Reshaping a minibinder against SigM

The starting design is a 72-residue minibinder whose three helices and connecting loops stretch across a mostly helical surface of its target, the RNA polymerase sigma factor SigM from Flavobacteriaceae. All structures and outcomes here come from a structure prediction model, not from measurement, and real binding may differ.

Target sequence: MSKDTREEETNLISGCVLKSRIDQERLYKKYYGYVMAIGMAYCTNKDVAREVVDDVFIKIFDSIDSFDRNQSFKGWVRRITINCAIDEFRRNKKHLYHLDISECPLDLPAVDLLDQLNIDDIHNLLGELPEILRTVFNLYEIEGYNHKEISEFMGIGESSSRTYLARAKERLRSMVTRHFNQ

Starting binder sequence: SLKYFLELIMSKETDNLNLDDDELSEEYKELDRRASKDIDDMYDSYEVDLGAEPEDPFDKFMKKYNKEKGLN

Predicted starting complex, target first:
Amino acid sequence: MSKDTREEETNLISGCVLKSRIDQERLYKKYYGYVMAIGMAYCTNKDVAREVVDDVFIKIFDSIDSFDRNQSFKGWVRRITINCAIDEFRRNKKHLYHLDISECPLDLPAVDLLDQLNIDDIHNLLGELPEILRTVFNLYEIEGYNHKEISEFMGIGESSSRTYLARAKERLRSMVTRHFNQ
Amino acid sequence: SLKYFLELIMSKETDNLNLDDDELSEEYKELDRRASKDIDDMYDSYEVDLGAEPEDPFDKFMKKYNKEKGLN
Repeated sequence: MSKDTREEETNLISGCVLKSRIDQERLYKKYYGYVMAIGMAYCTNKDVAREVVDDVFIKIFDSIDSFDRNQSFKGWVRRITINCAIDEFRRNKKHLYHLDISECPLDLPAVDLLDQLNIDDIHNLLGELPEILRTVFNLYEIEGYNHKEISEFMGIGESSSRTYLARAKERLRSMVTRHFNQ
Repeated sequence: SLKYFLELIMSKETDNLNLDDDELSEEYKELDRRASKDIDDMYDSYEVDLGAEPEDPFDKFMKKYNKEKGLN
């Protein structure tokens, strides 16, 4: 991180602690895309993801005076975002016992995955997973939580977390392989 | 970046790891640090055109925020 970029971030944080609307707007717009990209990895519905983003910024502005400046601000934002997304998952506990592996039509766009996989393609692939499989994959492979931590976060068995990860990866591999065979 | 995501879904070895947490400590900490940077780069690639919205998204957010805090 360059010296100028770190100074800009420090000034934005300080302004937000003082509830400066100009600095709040700058911080919101600077981090909106980052927060939205994380939210869309968990929530396939864009309107739900936007609600998660709103909850994230509410928590950021309410808690920024408590942010430990010796730690990564981006990392702190990311953790708040993941917590908000998991809170949304927990509100819909019905999904934990409604794991339906019946056929779902795959409406994947024709994309050359060898050369041009972008973030929208990743969101589309994740969106084809049942929510519990997507959430376990994101926590384990993307965020680096171990299965014990995922078990505690989601209220599932540790062995279930391992099984869901394997199923998520198998389905993602199948989606990618099918795409190449077209 | 996005090739990293493809490597995550193609990896089969992590599904069957039965390693002690202590044995994984230093090597996995370094791999985890690299993965976090690649993941941040992936999320940073998401482009949002906030200027295309009919209402400024921050102004819309602030209305909701002030309402929830009782600052109408």

The binder's first helix lays nonpolar side chains against target I122, F137, L172 and V176. Its second helix sits by target Y34, R78 and I142, and the following loop crosses target Y32. Its third helix brings aromatic rings to target Y28, F57 and I58. Each new design is made from, and compared with, the best so far, called the baseline.

What does M10F do in the first helix? It is predicted to be damaging. The methionine rests against target R173, but with phenylalanine the binder cannot be placed reliably, so there are no new contacts to explain the result. The starting design remains the baseline.

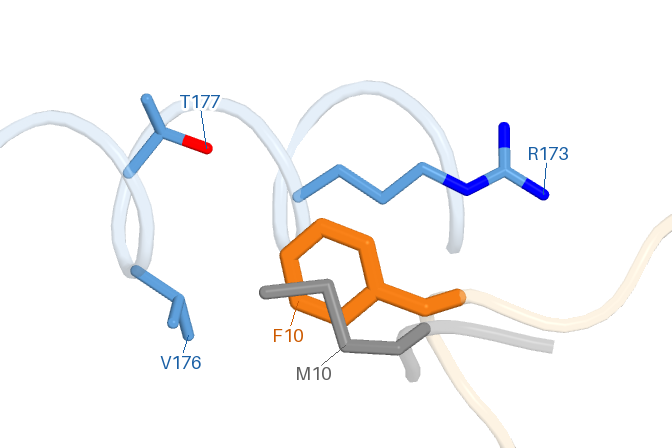
M10F is shown with the old side chain in gray, the new one in orange, and target R173, V176 and T177 in blue. In every panel, a dashed line is a polar contact in that particular model; a bond that most other predictions lack is treated as absent in the text.

How does L50V fare in the loop after the second helix? This mutation is also predicted to be damaging and is dropped. Leucine lies against target K29 and Y32. The shorter valine may reach that surface less well, though the complex is too uncertain to confirm this.

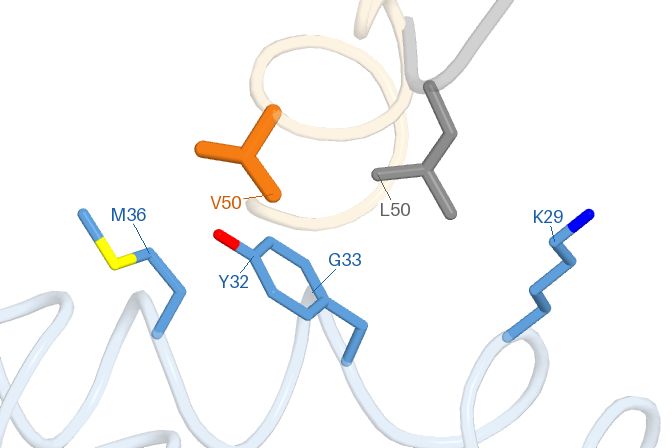
L50V is laid onto the earlier design's pose, beside target K29, Y32, G33 and M36.

What happens with M10E/Y65V, in the first and third helices? The pair is predicted to be damaging, and neither mutation is kept. It replaces the methionine beside target R173 and removes a tyrosine that touches target I58 and F61 and hydrogen bonds to D62. Both mutations give up nonpolar surface, a plausible cost, but no dependable bound arrangement emerges and their effects cannot be separated.

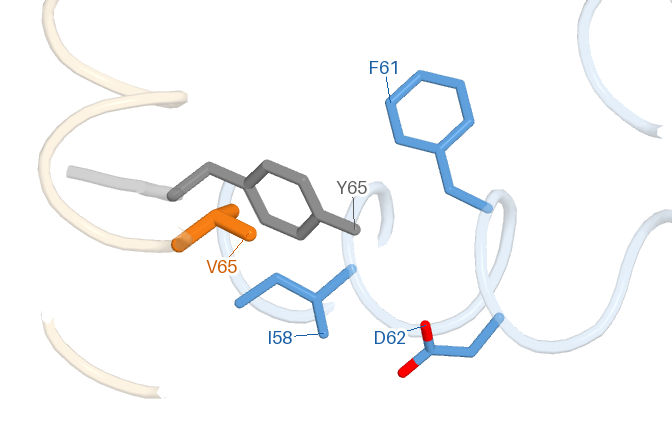
Y65V is shown with target I58, F61 and D62.

And L50F/E68D, in the loop and the third helix? This design is predicted to be advantageous. Phenylalanine keeps leucine's contacts with target K29 and Y32, while binder residue 68 only grazes target I58 with either acid. A broad ring may cover the tyrosine and the lysine's carbon chain better, which would fit the poor result with the smaller valine, but neither mutation is tested alone. Both enter the baseline.

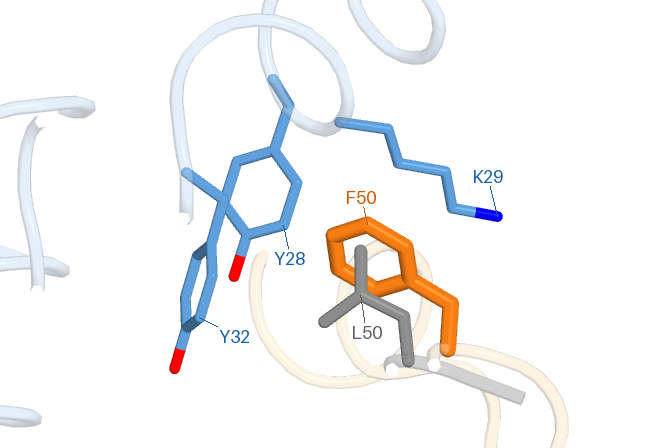
L50F is shown with target Y28, K29 and Y32.

What follows from Y43V/P57S, in the second and third helices? The prediction is that it is damaging, so the baseline stands. Binder Y43 nestles among target Y34, A37, I38 and I142, whereas binder P57 only brushes target Y28. Valine probably cannot fill the space of the ring, although losing proline could also alter the start of the third helix. The mutant's placement is too uncertain to decide.

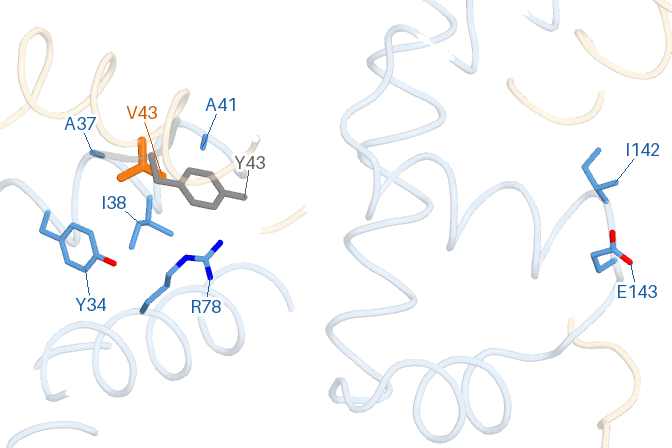
Y43V is shown among target residues including Y34, A37, I38 and I142.

How does the second helix respond to D40S? The mutation is predicted to be advantageous by a large margin and joins the baseline. Aspartate forms a hydrogen bond with target Y34 and a salt bridge with R78, which serine trades for a hydrogen bond to R78. Farther away, binder L6 gains target L113, and binder T14 meets target L165 and hydrogen bonds to K169. A close approach of like charges, binder D15 and target E141, disappears, as do the contacts of binder F5 with target L126 and binder M42 with target I122. A small, neutral side chain may let the whole binder settle more comfortably, even at the price of a salt bridge.

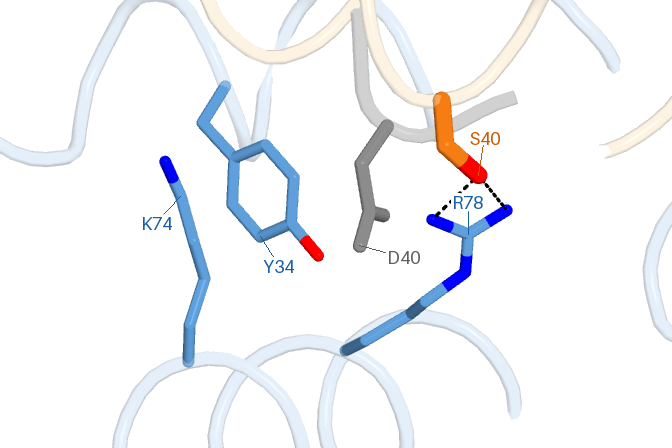
D40S is shown with target Y34, K74 and R78.

What about E53W/D56E, in the loop before the third helix? Together they are predicted to be damaging and are set aside. Tryptophan reaches target M36 and K46, where glutamate had no lasting partner. However, binder residue 56 loses its salt bridge to target K29 and exchanges one acidic target neighbor, E25, for another, D54. The second helix finds new hydrogen bonds but loses the one from S40 to target R78, along with the salt bridge from D44 to target K74, and binder V48 leaves target Y32. The added contacts apparently do not repay this rearrangement.

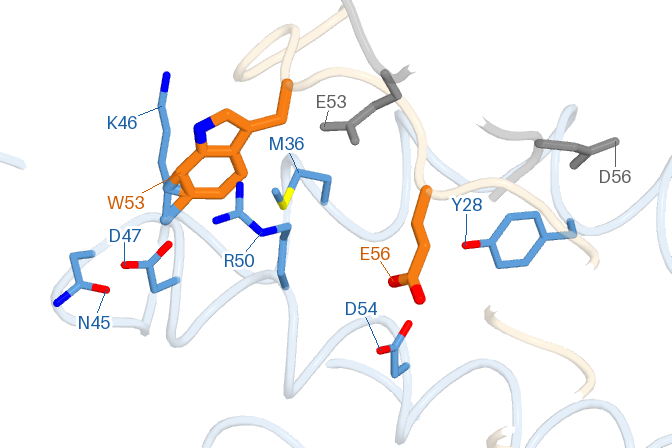
E53W/D56E is shown with the old binder laid onto the new pose, near target residues including M36, K46 and D54.

Does D68L, in the third helix, make a difference? It is predicted to be tolerated, with no clear change, and is not adopted. Leucine makes fuller contact with target I58 than aspartate does, but extra nonpolar contact at this edge of the interface seems to count for little.

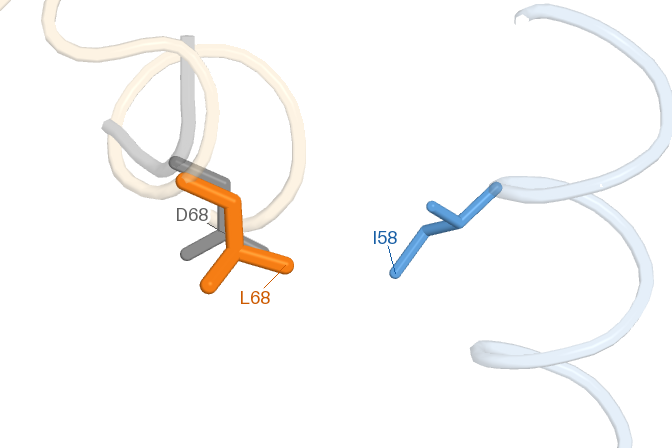
D68L is shown with target I58.

What comes of D22E, in the loop after the first helix? The predicted effect is neutral, and D22 stays. Neither acid engages the target consistently, which may explain the indifference. A backbone hydrogen bond from binder S11 to target K169 is lost without evident cost.

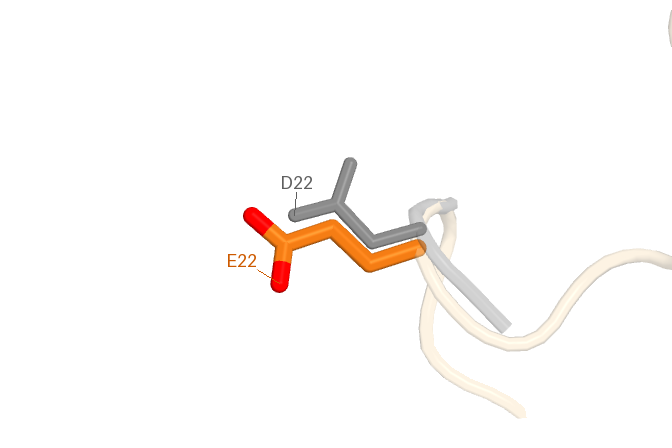
D22E is shown with no target residue near enough to draw.

How does M10F/D32R fare, across the first and second helices? It is predicted to be advantageous and becomes the baseline. Phenylalanine retains the contact with target R173 and extends to V176. Binder D32 sat near the similarly charged target E141, whereas arginine lies against E141 and hydrogen bonds to the backbone of target Y140. Nearby contacts shift: binder F5 and S36 now lean on target I142, for example, while binder L6 leaves target L113.

Relief of charge repulsion is an appealing explanation, since M10F alone was damaging in the starting design. Yet the baseline has changed since then and D32R is never tested alone, so the credit belongs to the pair.

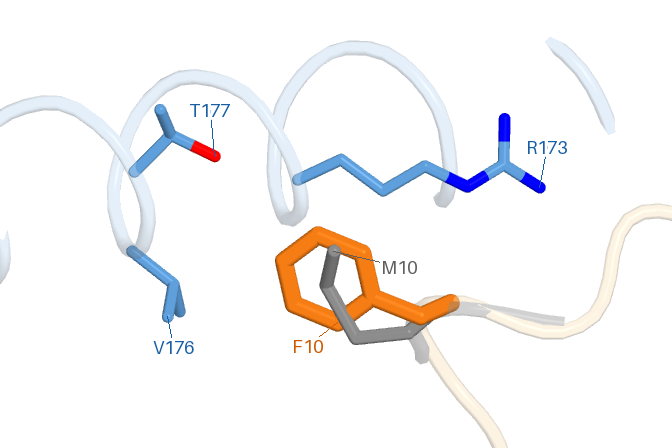
M10F is shown with target R173, V176 and T177.

What is the effect of L2I/L24Y, at two loop positions? The design is predicted to be tolerated, about level with the baseline, which stays. Isoleucine preserves the contacts with target L117 and I122 and adds target D115, including a hydrogen bond between backbones. Binder residue 24 remains at the fringe, skimming target Y140 and now H147. Gains and losses elsewhere appear to balance.

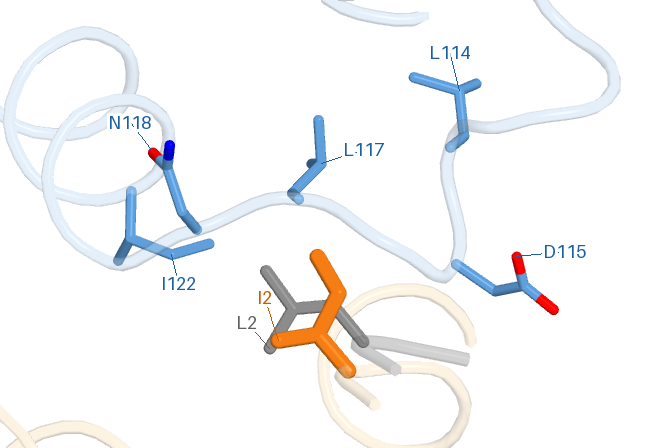
L2I is shown with target L114, D115, L117, N118 and I122.

How does the third helix take D59E? This too is predicted to be tolerated without a gain, so D59 remains. Either acid forms a salt bridge with target R21, suggesting that side-chain length matters little as long as the charges can meet.

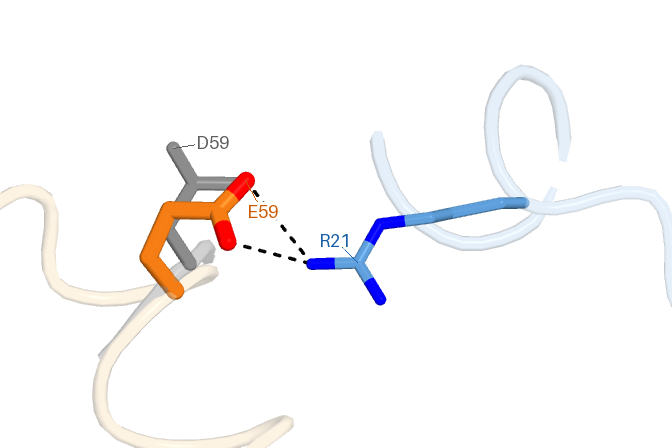
D59E is shown with target R21.

What does D21E do in the loop after the first helix? It is predicted to be neutral and is not carried forward. Both acids touch target N146, but the hydrogen bond moves from the backbone of target H147 to target Y140. Binder R32 meanwhile loses its bond to the Y140 backbone, so the exchanges may cancel.

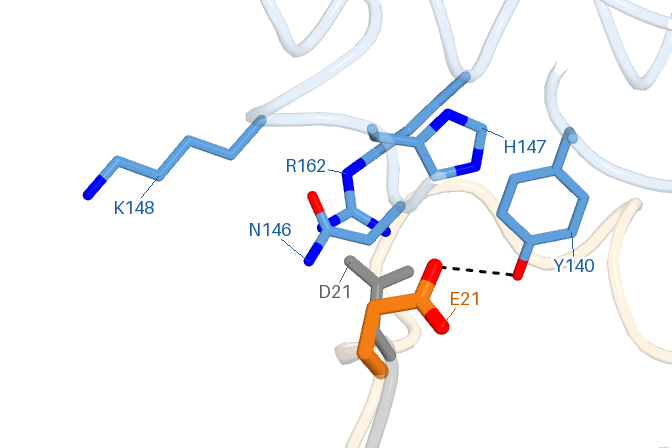
D21E is shown with target Y140, N146, H147, K148 and R162.

And Y65W, in the third helix? Tryptophan is predicted to be tolerated, with no clear benefit, so tyrosine stays. The larger ring keeps target I58 and F61 and reaches Q24, but gives up the hydrogen bond to target D62. Salt bridges from binder D59 to target R21 and binder K69 to target D62 also disappear. Aromatic coverage may be what matters here, which fits the damaging design containing Y65V, although that one also changed M10.

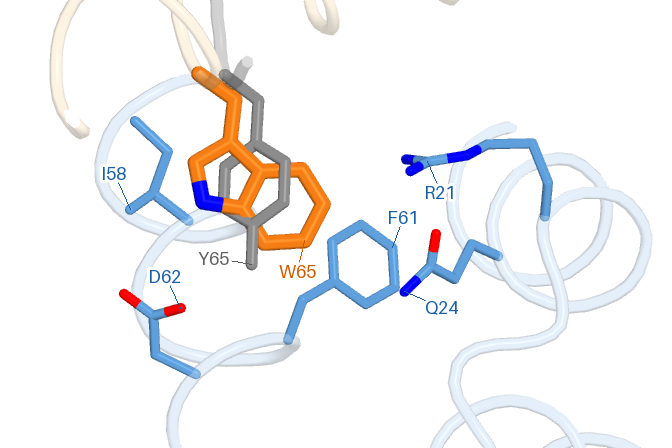
Y65W is shown with target R21, Q24, I58, F61 and D62.

Where does D68N lead? The prediction is again neutral, and the baseline is unchanged. Asparagine, like aspartate, makes only glancing contact with target I58. With acidic, neutral polar and nonpolar residues faring alike, this third-helix position appears permissive.

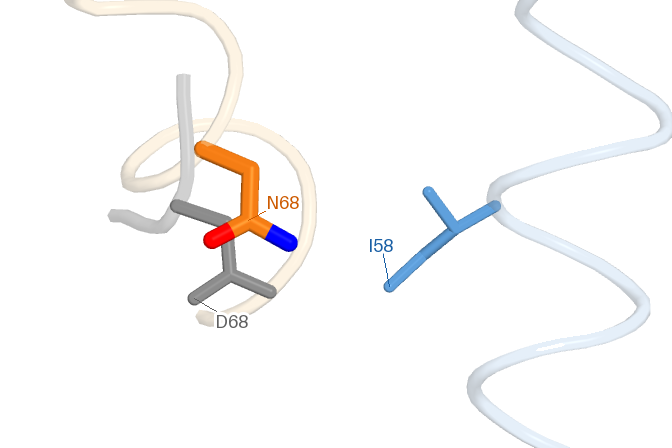
D68N is shown with target I58.

What results from D44P/P57K, in the second and third helices? The pair is predicted to be damaging and is discarded. Binder D44 lies against target Y34 and forms a salt bridge with K74, whereas proline scarcely reaches K74. Binder I39 also loses target I122 and I142, and binder S40 loses its hydrogen bond to target R78. The new lysine only skims target Y28 and Y32. Proline lacks both the charge and a backbone hydrogen bond donor, so it may unsettle the second helix. Still, both designs that replace P57 fare poorly, so that loss may contribute.

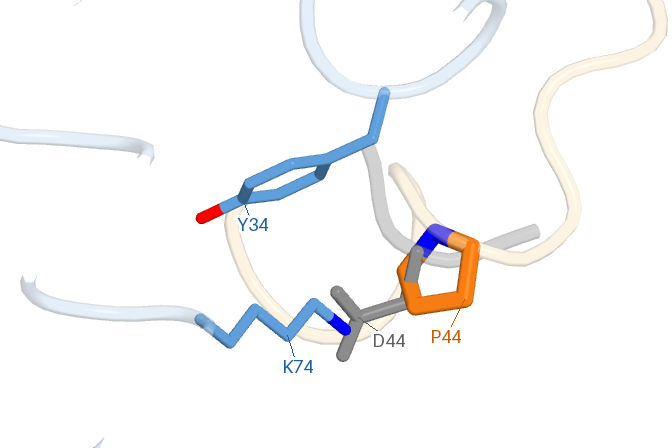
D44P is shown with target Y34 and K74.

The best design overall carries M10F/D32R/D40S/L50F/E68D. Together these mutations are predicted to be highly advantageous over the start, and the interface is modelled with confidence.

Final binder sequence: SLKYFLELIFSKETDNLNLDDDELSEEYKELRRRASKDISDMYDSYEVDFGAEPEDPFDKFMKKYNKDKGLN

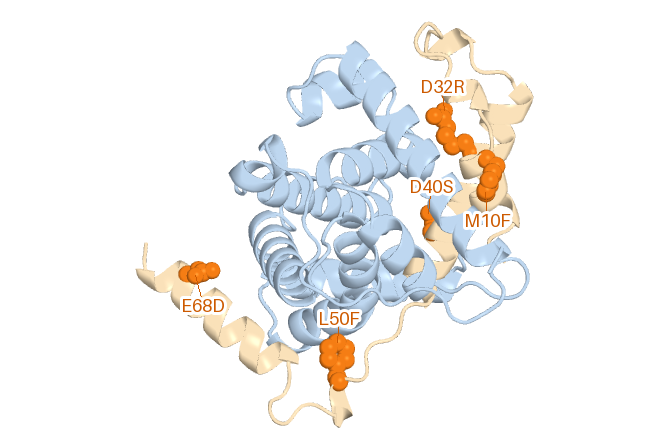
The whole final complex is shown with the target in pale blue, the binder in pale orange and the side chains that differ from the start as orange spheres.

The predictions favor a binder that spreads nonpolar and aromatic side chains along SigM. At one end, binder L2, F5, L6, I9 and F10 cover the surface around target L117, I122, F137 and V176. In the middle, binder Y43 sits among target Y34, A37 and I38, binder Y46 meets target M36, and binder F50 covers target Y32. At the other end, binder F58, F61 and Y65 cover target Y28, F57, I58 and F61. Several of these positions are never mutated, so their roles rest on modelled contacts alone.

Around these patches, the predictions most clearly favor a small, neutral serine over aspartate at binder position 40, facing target R78. They also favor arginine at binder position 32 beside target E141, in combination with F10, and the best design retains acids at 44, 56 and 59 opposite target K74, K29 and R21. Binder positions 22, 24 and 68 accept the substitutions tried but offer little gain. The changes to avoid are valine at 50 and, on the less certain evidence of paired mutations, valine at 43 or 65, glutamate at 10, proline at 44, replacement of P57, and loop changes such as E53W/D56E that add contacts while disturbing established ones.